The target is the copper chaperone CopZ from Bacillota.

Target sequence: MESKVLRIKDLACPDCAKNIEQVLKRNKGIFNAEVSFMTGKLTVDYDPGVINLDDIKKTVGKLGYELAE

Starting minibinder sequence: SNMSSRAAEIFAKLKATVRPKPFEKLLRVYEAFRESGGDVEAVARAARGLPADFIAWVAKKIREEAGDDEEMRRFAEVLEEVARERMS

Here is the predicted structure of the unmutated complex.
């Protein structure tokens, strides 16, 4: 298991933050995803043997968000 | 300025929930919708600075509150199409 902290640019609403968490959690290999609306901080716990960081960035990117490390 | 009473109520609720900059951009999207007569491509251009997921969320909130307001239902439909195109 690996844990990574990323920054989400331009979160507009609290429900948007919850949706990112839910979408990420549907992916195999994601153990947990927490998004702080106030800071834009995404903390994701994942299995790098199943899903990689680029896959996570693509998933969030499909929702229209840019991630920064 | 000359939006319906229902539209004013909806935007007041959105203003209370949405961060200031995204909300200001959303107002410009609504202006593009009204000025263009609901043209999807005009609305899509105005909405480029907003995340597609947020556009979908706004459309959902508008549908929930629009009731029989035809303009607000139409605005929500256009927003849904814009978001769908960007997330597909």
């Amino acid at each position: 298991m690996e844990s990574k902290v990323l920054r989400i640019k331009d979160l507009a609403c609290p429900d948007c933050a919850k949706n990112i968490e839910q979408v990420l959690k549907r992916n195999k290999g994601i153990f947990n995803a927490e998004v702080s609306f106030m800071t834009g901080k995404l903390t994701v716990d994942y299995d790098p043997g199943v899903i990689n960081l680029d896959d996570i960035k693509k998933t969030v990117g499909k929702l229209g968000y840019e991630l920064a490390e | 300025s000359n939006m319906s009473s229902r539209a004013a109520e909806i935007f007041a609720k959105l203003k209370a929930t949405v961060r200031p900059k995204p909300f200001e951009k959303l107002l410009r999207v609504y202006e593009a919708f009204r000025e263009s007569g609901g043209d999807v491509e005009a609305v899509a251009r105005a909405a480029r600075g907003l995340p597609a997921d947020f556009i979908a969320w706004v459309a959902k909130k508008i549908r929930e509150e629009a009731g029989d307001d035809e303009e607000m239902r139409r605005f929500a439909e256009v927003l849904e199409e814009v978001a769908r195109e960007r997330m597909s």

Binding was never measured, and all structures and effects described here are computational predictions.

Annotation for K61E+R86N: predicted to be strongly affinity-reducing. In the starting binder, K61 on helix 4 only grazes target D15, and R86 on helix 5 only grazes target K62. With both edits, the binder cannot be placed reliably. A glutamate near D15 may be repelled, but the two effects cannot be separated. The starting design remains the parent sequence, the best so far and the basis for the next variant.

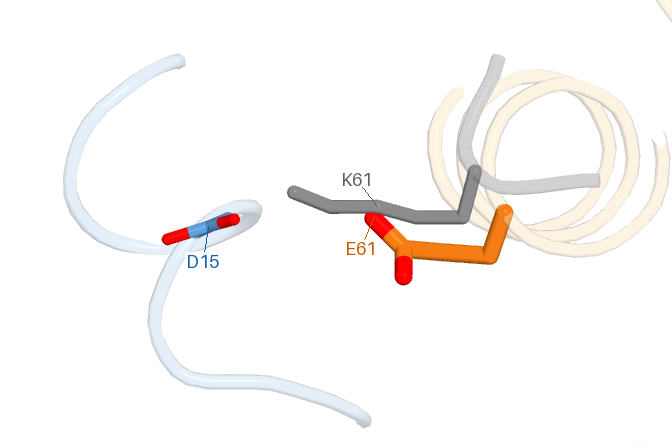
Binder edit K61E beside target D15, with the old side chain in gray, the new one in orange and the target in blue. Throughout, dashed lines are the polar contacts of just the one model drawn; the description keeps to bonds found in a majority of the models.

The D53N+E81R form of the binder is predicted to grip the target more tightly. On helix 4, N53 keeps the aspartate's hydrogen bonds to target N19 and Y65, its backbone bond to L63 and its packing against L63 and Y65. It also packs against target C16 and hydrogen-bonds to that residue's backbone, plausibly because an amide can donate a hydrogen bond where a carboxylate cannot. Binder position 81 makes no lasting contact before or after, although it may still contribute. Both edits enter the parent sequence.

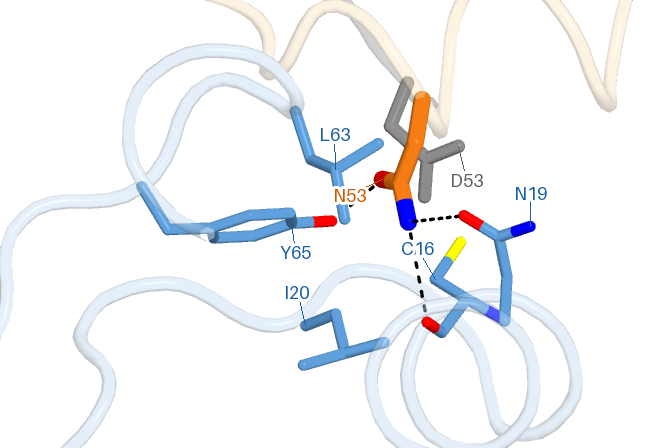
Binder edit D53N among target C16, N19, I20, L63 and Y65.

M87Q is worth a look, because it severely impairs predicted binding. M87, on binder helix 5, rests against target L63, and with glutamine there no dependable binding mode emerges. This leucine probably needs a nonpolar partner. M87 stays.

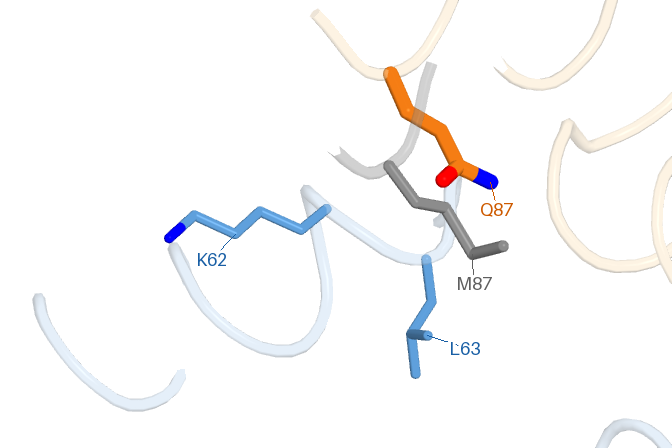
Binder edit M87Q near target K62 and L63.

Annotation for R19K: predicted to be roughly affinity-neutral. Lysine in this binder loop keeps the backbone bond to target A12 and the packing against F37, but loses arginine's hydrogen bonds to the backbones of target F37 and M38. Those bonds appear dispensable when a long, positively charged side chain remains. The parent sequence keeps R19.

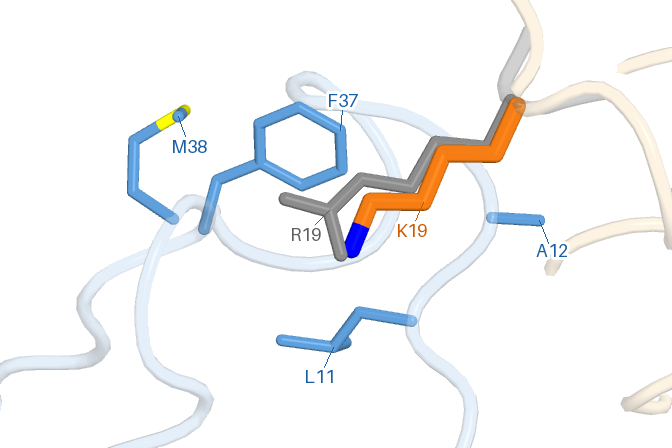
Binder edit R19K with target L11, A12, F37 and M38.

The N53E form of the binder is expected to grip the target far less tightly. Glutamate preserves most of the contacts, but the hydrogen bond to the backbone of target C16 disappears, as does a backbone bond between binder A52 and target L63. A longer side chain with no donor seems to suit this site poorly, and the edit is dropped.

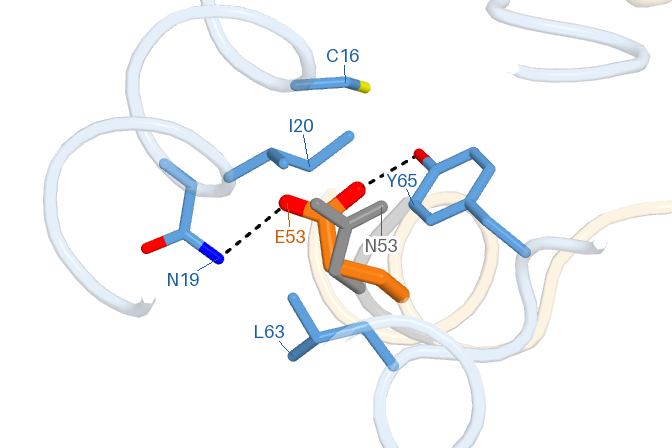
Binder edit N53E among target C16, N19, I20, L63 and Y65.

A52I merits a look, because it impairs modelled binding. Isoleucine at this helix 4 position keeps the backbone bond to target L63 and adds packing against it. Its binder neighbour N53 gains packing against target N19, but loses its packing against C16 and its backbone bond to L63, while binder P51 parts from target G64. The extra bulk may shift the adjoining residues. A52 is retained.

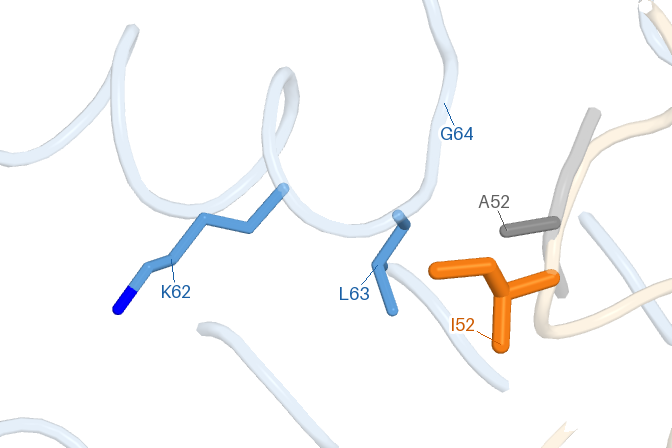
Binder edit A52I beside target K62, L63 and G64.

Annotation for R19A+N53D: predicted to be strongly affinity-reducing. Binder A19 keeps the backbone bond to target A12 and packs against it, but no longer reaches F37 or M38. Restoring aspartate at binder position 53 removes the hydrogen bond and packing with target C16. Either loss could matter, and neither edit is kept.

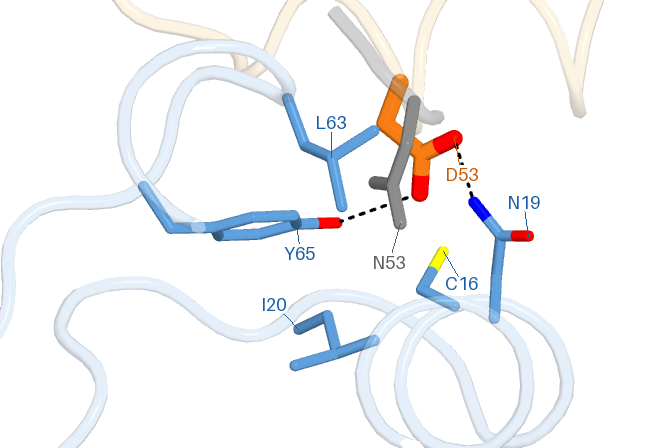
Binder edit N53D among target C16, N19, I20, L63 and Y65.

The F54W form of the binder is predicted to hold the target far less tightly. F54, on binder helix 4, lies against target A12 and C16, whereas the tryptophan variant has no well-defined position on the target. The larger ring is probably too big for the space. F54 stays.

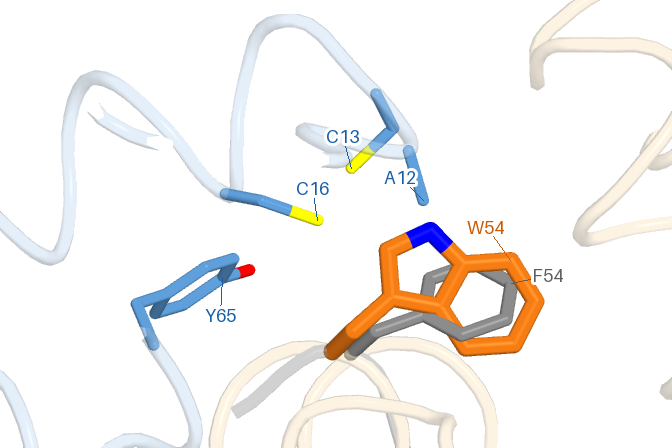
Binder edit F54W, overlaid on the parent's pose, with target A12, C13, C16 and Y65.

N53W is of interest, because it greatly weakens predicted binding. The binder's asparagine hydrogen-bonds to target C16, N19, L63 and Y65, and an indole is unlikely to fit the same arrangement. The modelled complex is too uncertain to show new contacts, and the edit is discarded.

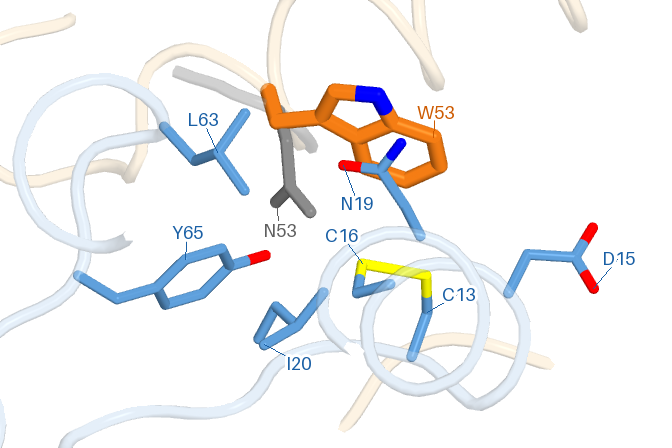
Binder edit N53W with target C13, D15, C16, N19, I20, L63 and Y65.

Annotation for P51S+W57E: computed to be strongly affinity-reducing. In the parent sequence, loop residue P51 sits against target G64 and Y65, while W57 on helix 4 covers target C13 and D15 and hydrogen-bonds to D15. The variant cannot be positioned with confidence. Lost ring packing and a new negative charge near D15 are both plausible causes, and neither edit is carried forward.

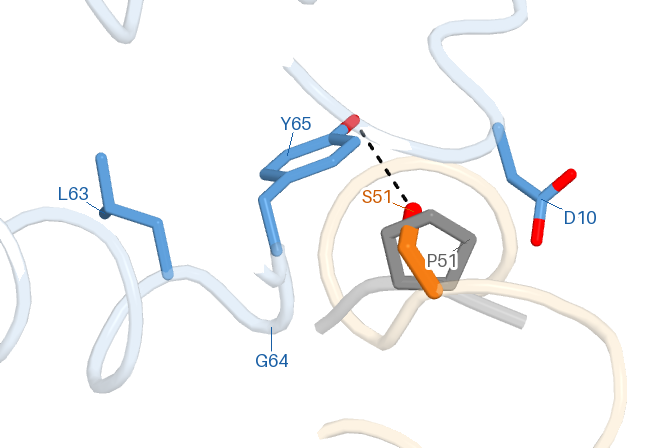
Binder edit P51S with target D10, L63, G64 and Y65.

The V18D form of the binder is expected to grip the target much less tightly. Binder loop residue V18 only brushes target A12, yet aspartate there leaves no reliable complex. So light a contact does not explain the loss, though a charge might disturb the loop that presents binder R19. V18 is retained.

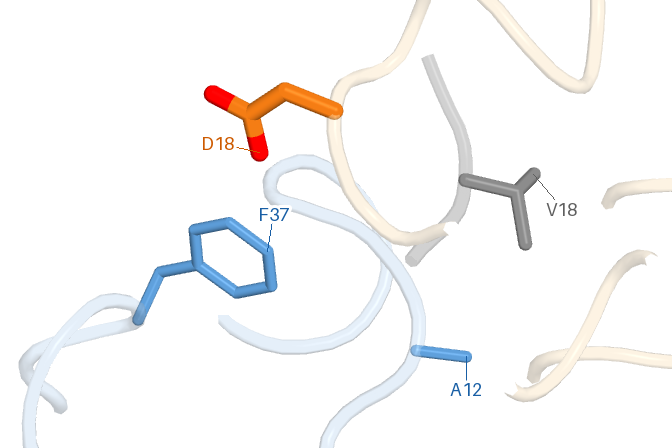
Binder edit V18D, overlaid on the parent's pose, with target A12 and F37.

T17V is worth a look, because it improves predicted binding. On binder helix 1, threonine and valine alike only skim target A12, C13 and P14. Elsewhere, binder N53 loses its packing against target C16 but keeps the hydrogen bond. Exchanging a hydroxyl for a methyl may suit the largely nonpolar surface near position 17, although the contacts do not account for the gain. T17V joins the parent sequence.

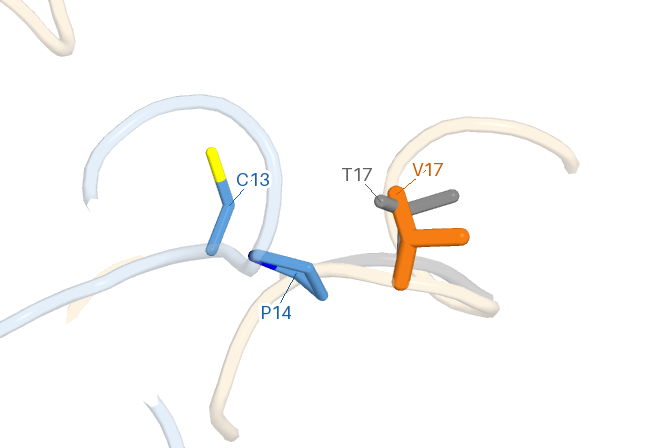
Binder edit T17V near target C13 and P14.

Annotation for R19V+F54V: predicted to be strongly affinity-reducing. In the parent sequence, R19 hydrogen-bonds to the backbones of target L11, A12, F37 and M38 and leans on F37, while F54 meets target A12 and C16. The variant finds no convincing placement. Valine is probably too short at one or both positions, and both edits are dropped.

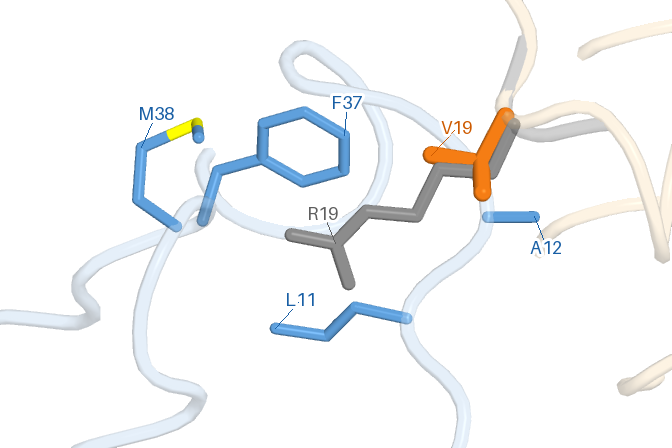
Binder edit R19V, overlaid on the parent's pose, with target L11, A12, F37 and M38.

The K21E form of the binder is predicted to grip the target more tightly. Neither lysine nor glutamate at this position on binder helix 2 touches the target consistently, so the contacts offer no explanation. The charge reversal could act through helix stability or longer-range electrostatics. K21E joins the parent sequence.

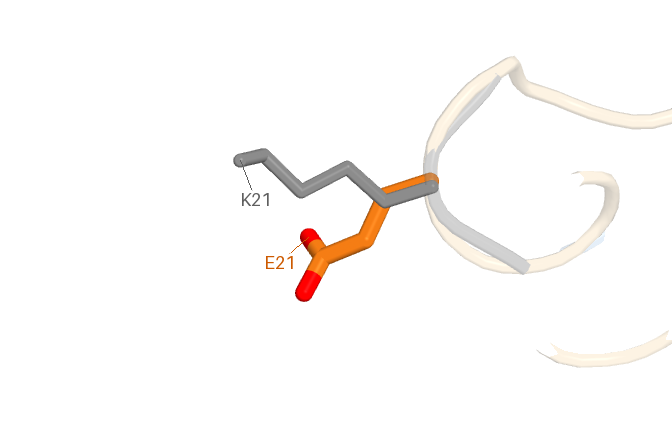
Binder edit K21E, with no target residue close enough to be drawn.

N53Q merits a look, because it severely impairs modelled binding. Glutamine keeps the hydrogen bonds to target N19, L63 and Y65 and adds packing against C16 and N19. As with glutamate, however, the bond to the C16 backbone is lost, along with the backbone bond between binder A52 and target L63. An amide alone appears insufficient, and its reach probably matters too. N53 stays.

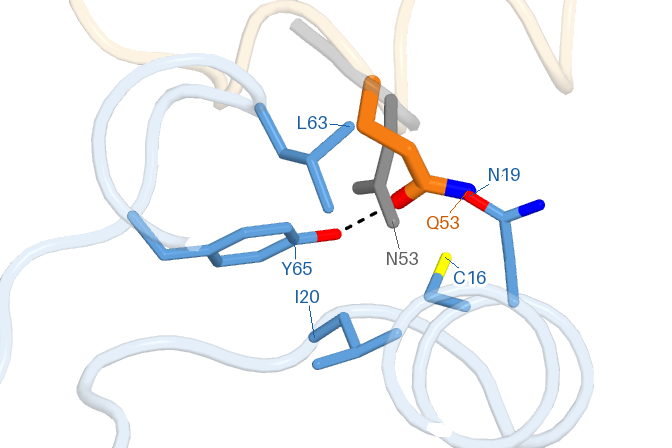
Binder edit N53Q among target C16, N19, I20, L63 and Y65.

Annotation for N53Y+W57V: computed to be strongly affinity-reducing. Binder Y53 packs against target N19, L63 and Y65 and still bonds to N19 and L63, but lacks the hydrogen bonds to C16 and Y65. Binder V57 makes only glancing contact with target C13, D15 and N19, giving up tryptophan's packing and its bond to D15. Both edits may contribute, and neither is kept.

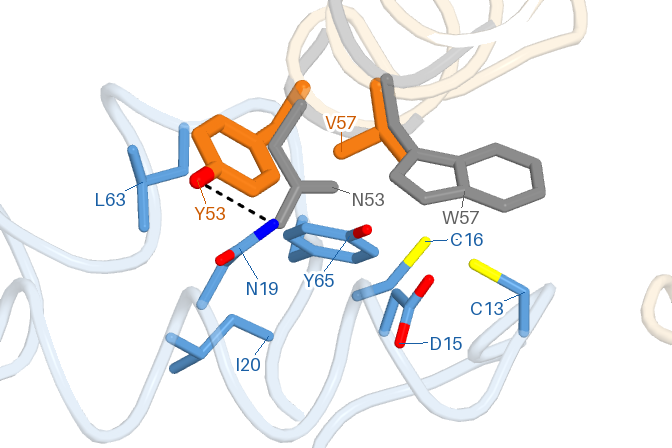
Binder edits N53Y+W57V with target C13, D15, C16, N19, I20, L63 and Y65.

The P22L+F54L form of the binder is predicted to hold the target far less tightly. Each leucine keeps its predecessor's partners, target A12 for position 22 on helix 2 and target A12 and C16 for position 54. New packing appears between binder R19 and target D10, binder P51 and target G64, and binder N53 and target C16. However, R19 loses its contacts with target F37 and M38, suggesting that one or both edits reposition its loop. The parent sequence is unchanged.

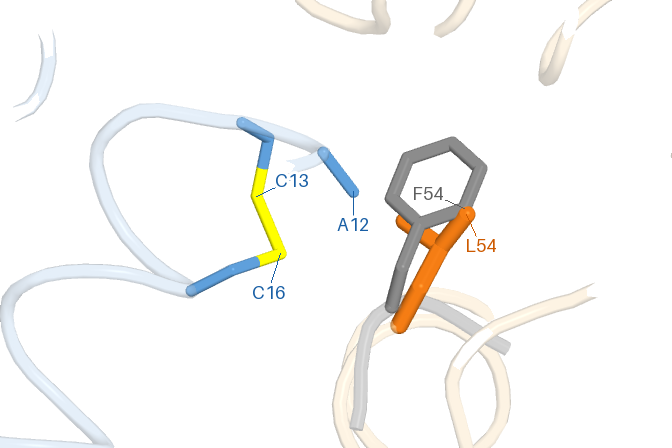
Binder edit F54L beside target A12, C13 and C16.

The best design overall carries T17V+K21E+D53N+E81R. It is predicted to bind far better than the starting design, and its interface is modelled with confidence.

Final sequence: SNMSSRAAEIFAKLKAVVRPEPFEKLLRVYEAFRESGGDVEAVARAARGLPANFIAWVAKKIREEAGDDEEMRRFAEVLERVARERMS

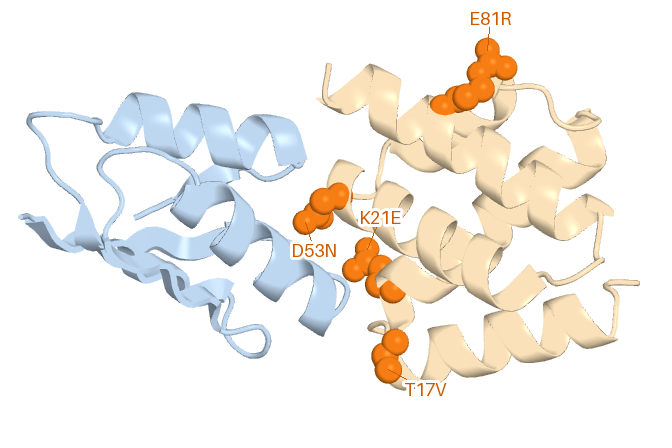
The final complex, with the target in pale blue, the binder in pale orange and the side chains that differ from the start as orange spheres.

Against CopZ, the predictions favor an interface centred on binder helix 4. Position 53 does best with asparagine, the only residue tried there that is seen to hydrogen-bond to the backbone of target C16 while also engaging N19, L63 and Y65. Around it, the favored binder has a small alanine at 52 against the backbone of target L63, phenylalanine at 54 against target A12 and C16, and tryptophan at 57 over target C13 and D15. Nonpolar packing extends this surface, with binder M87 on target L63, binder P51 on target Y65 and binder P22 on target A12. The case for W57 and the two prolines is less direct, since they change only alongside other edits. In the binder loop, position 19 suits a long, positively charged residue, arginine or lysine, that lies against target F37 while its backbone bonds to target A12. At the periphery, binder V17 and E21 improve predicted binding without forming new contacts of their own.

The predictions disfavor longer or bulkier side chains at binder positions 52 and 53, tryptophan at 54, aspartate at 18 and glutamine at 87. Variants that shrink 19, 54 or 57, or put glutamate near target D15, also fare poorly, although each carries a second edit. Added packing alone is a poor guide, since several variants gain it while losing hydrogen bonds to the target backbone, and their predicted binding is weaker.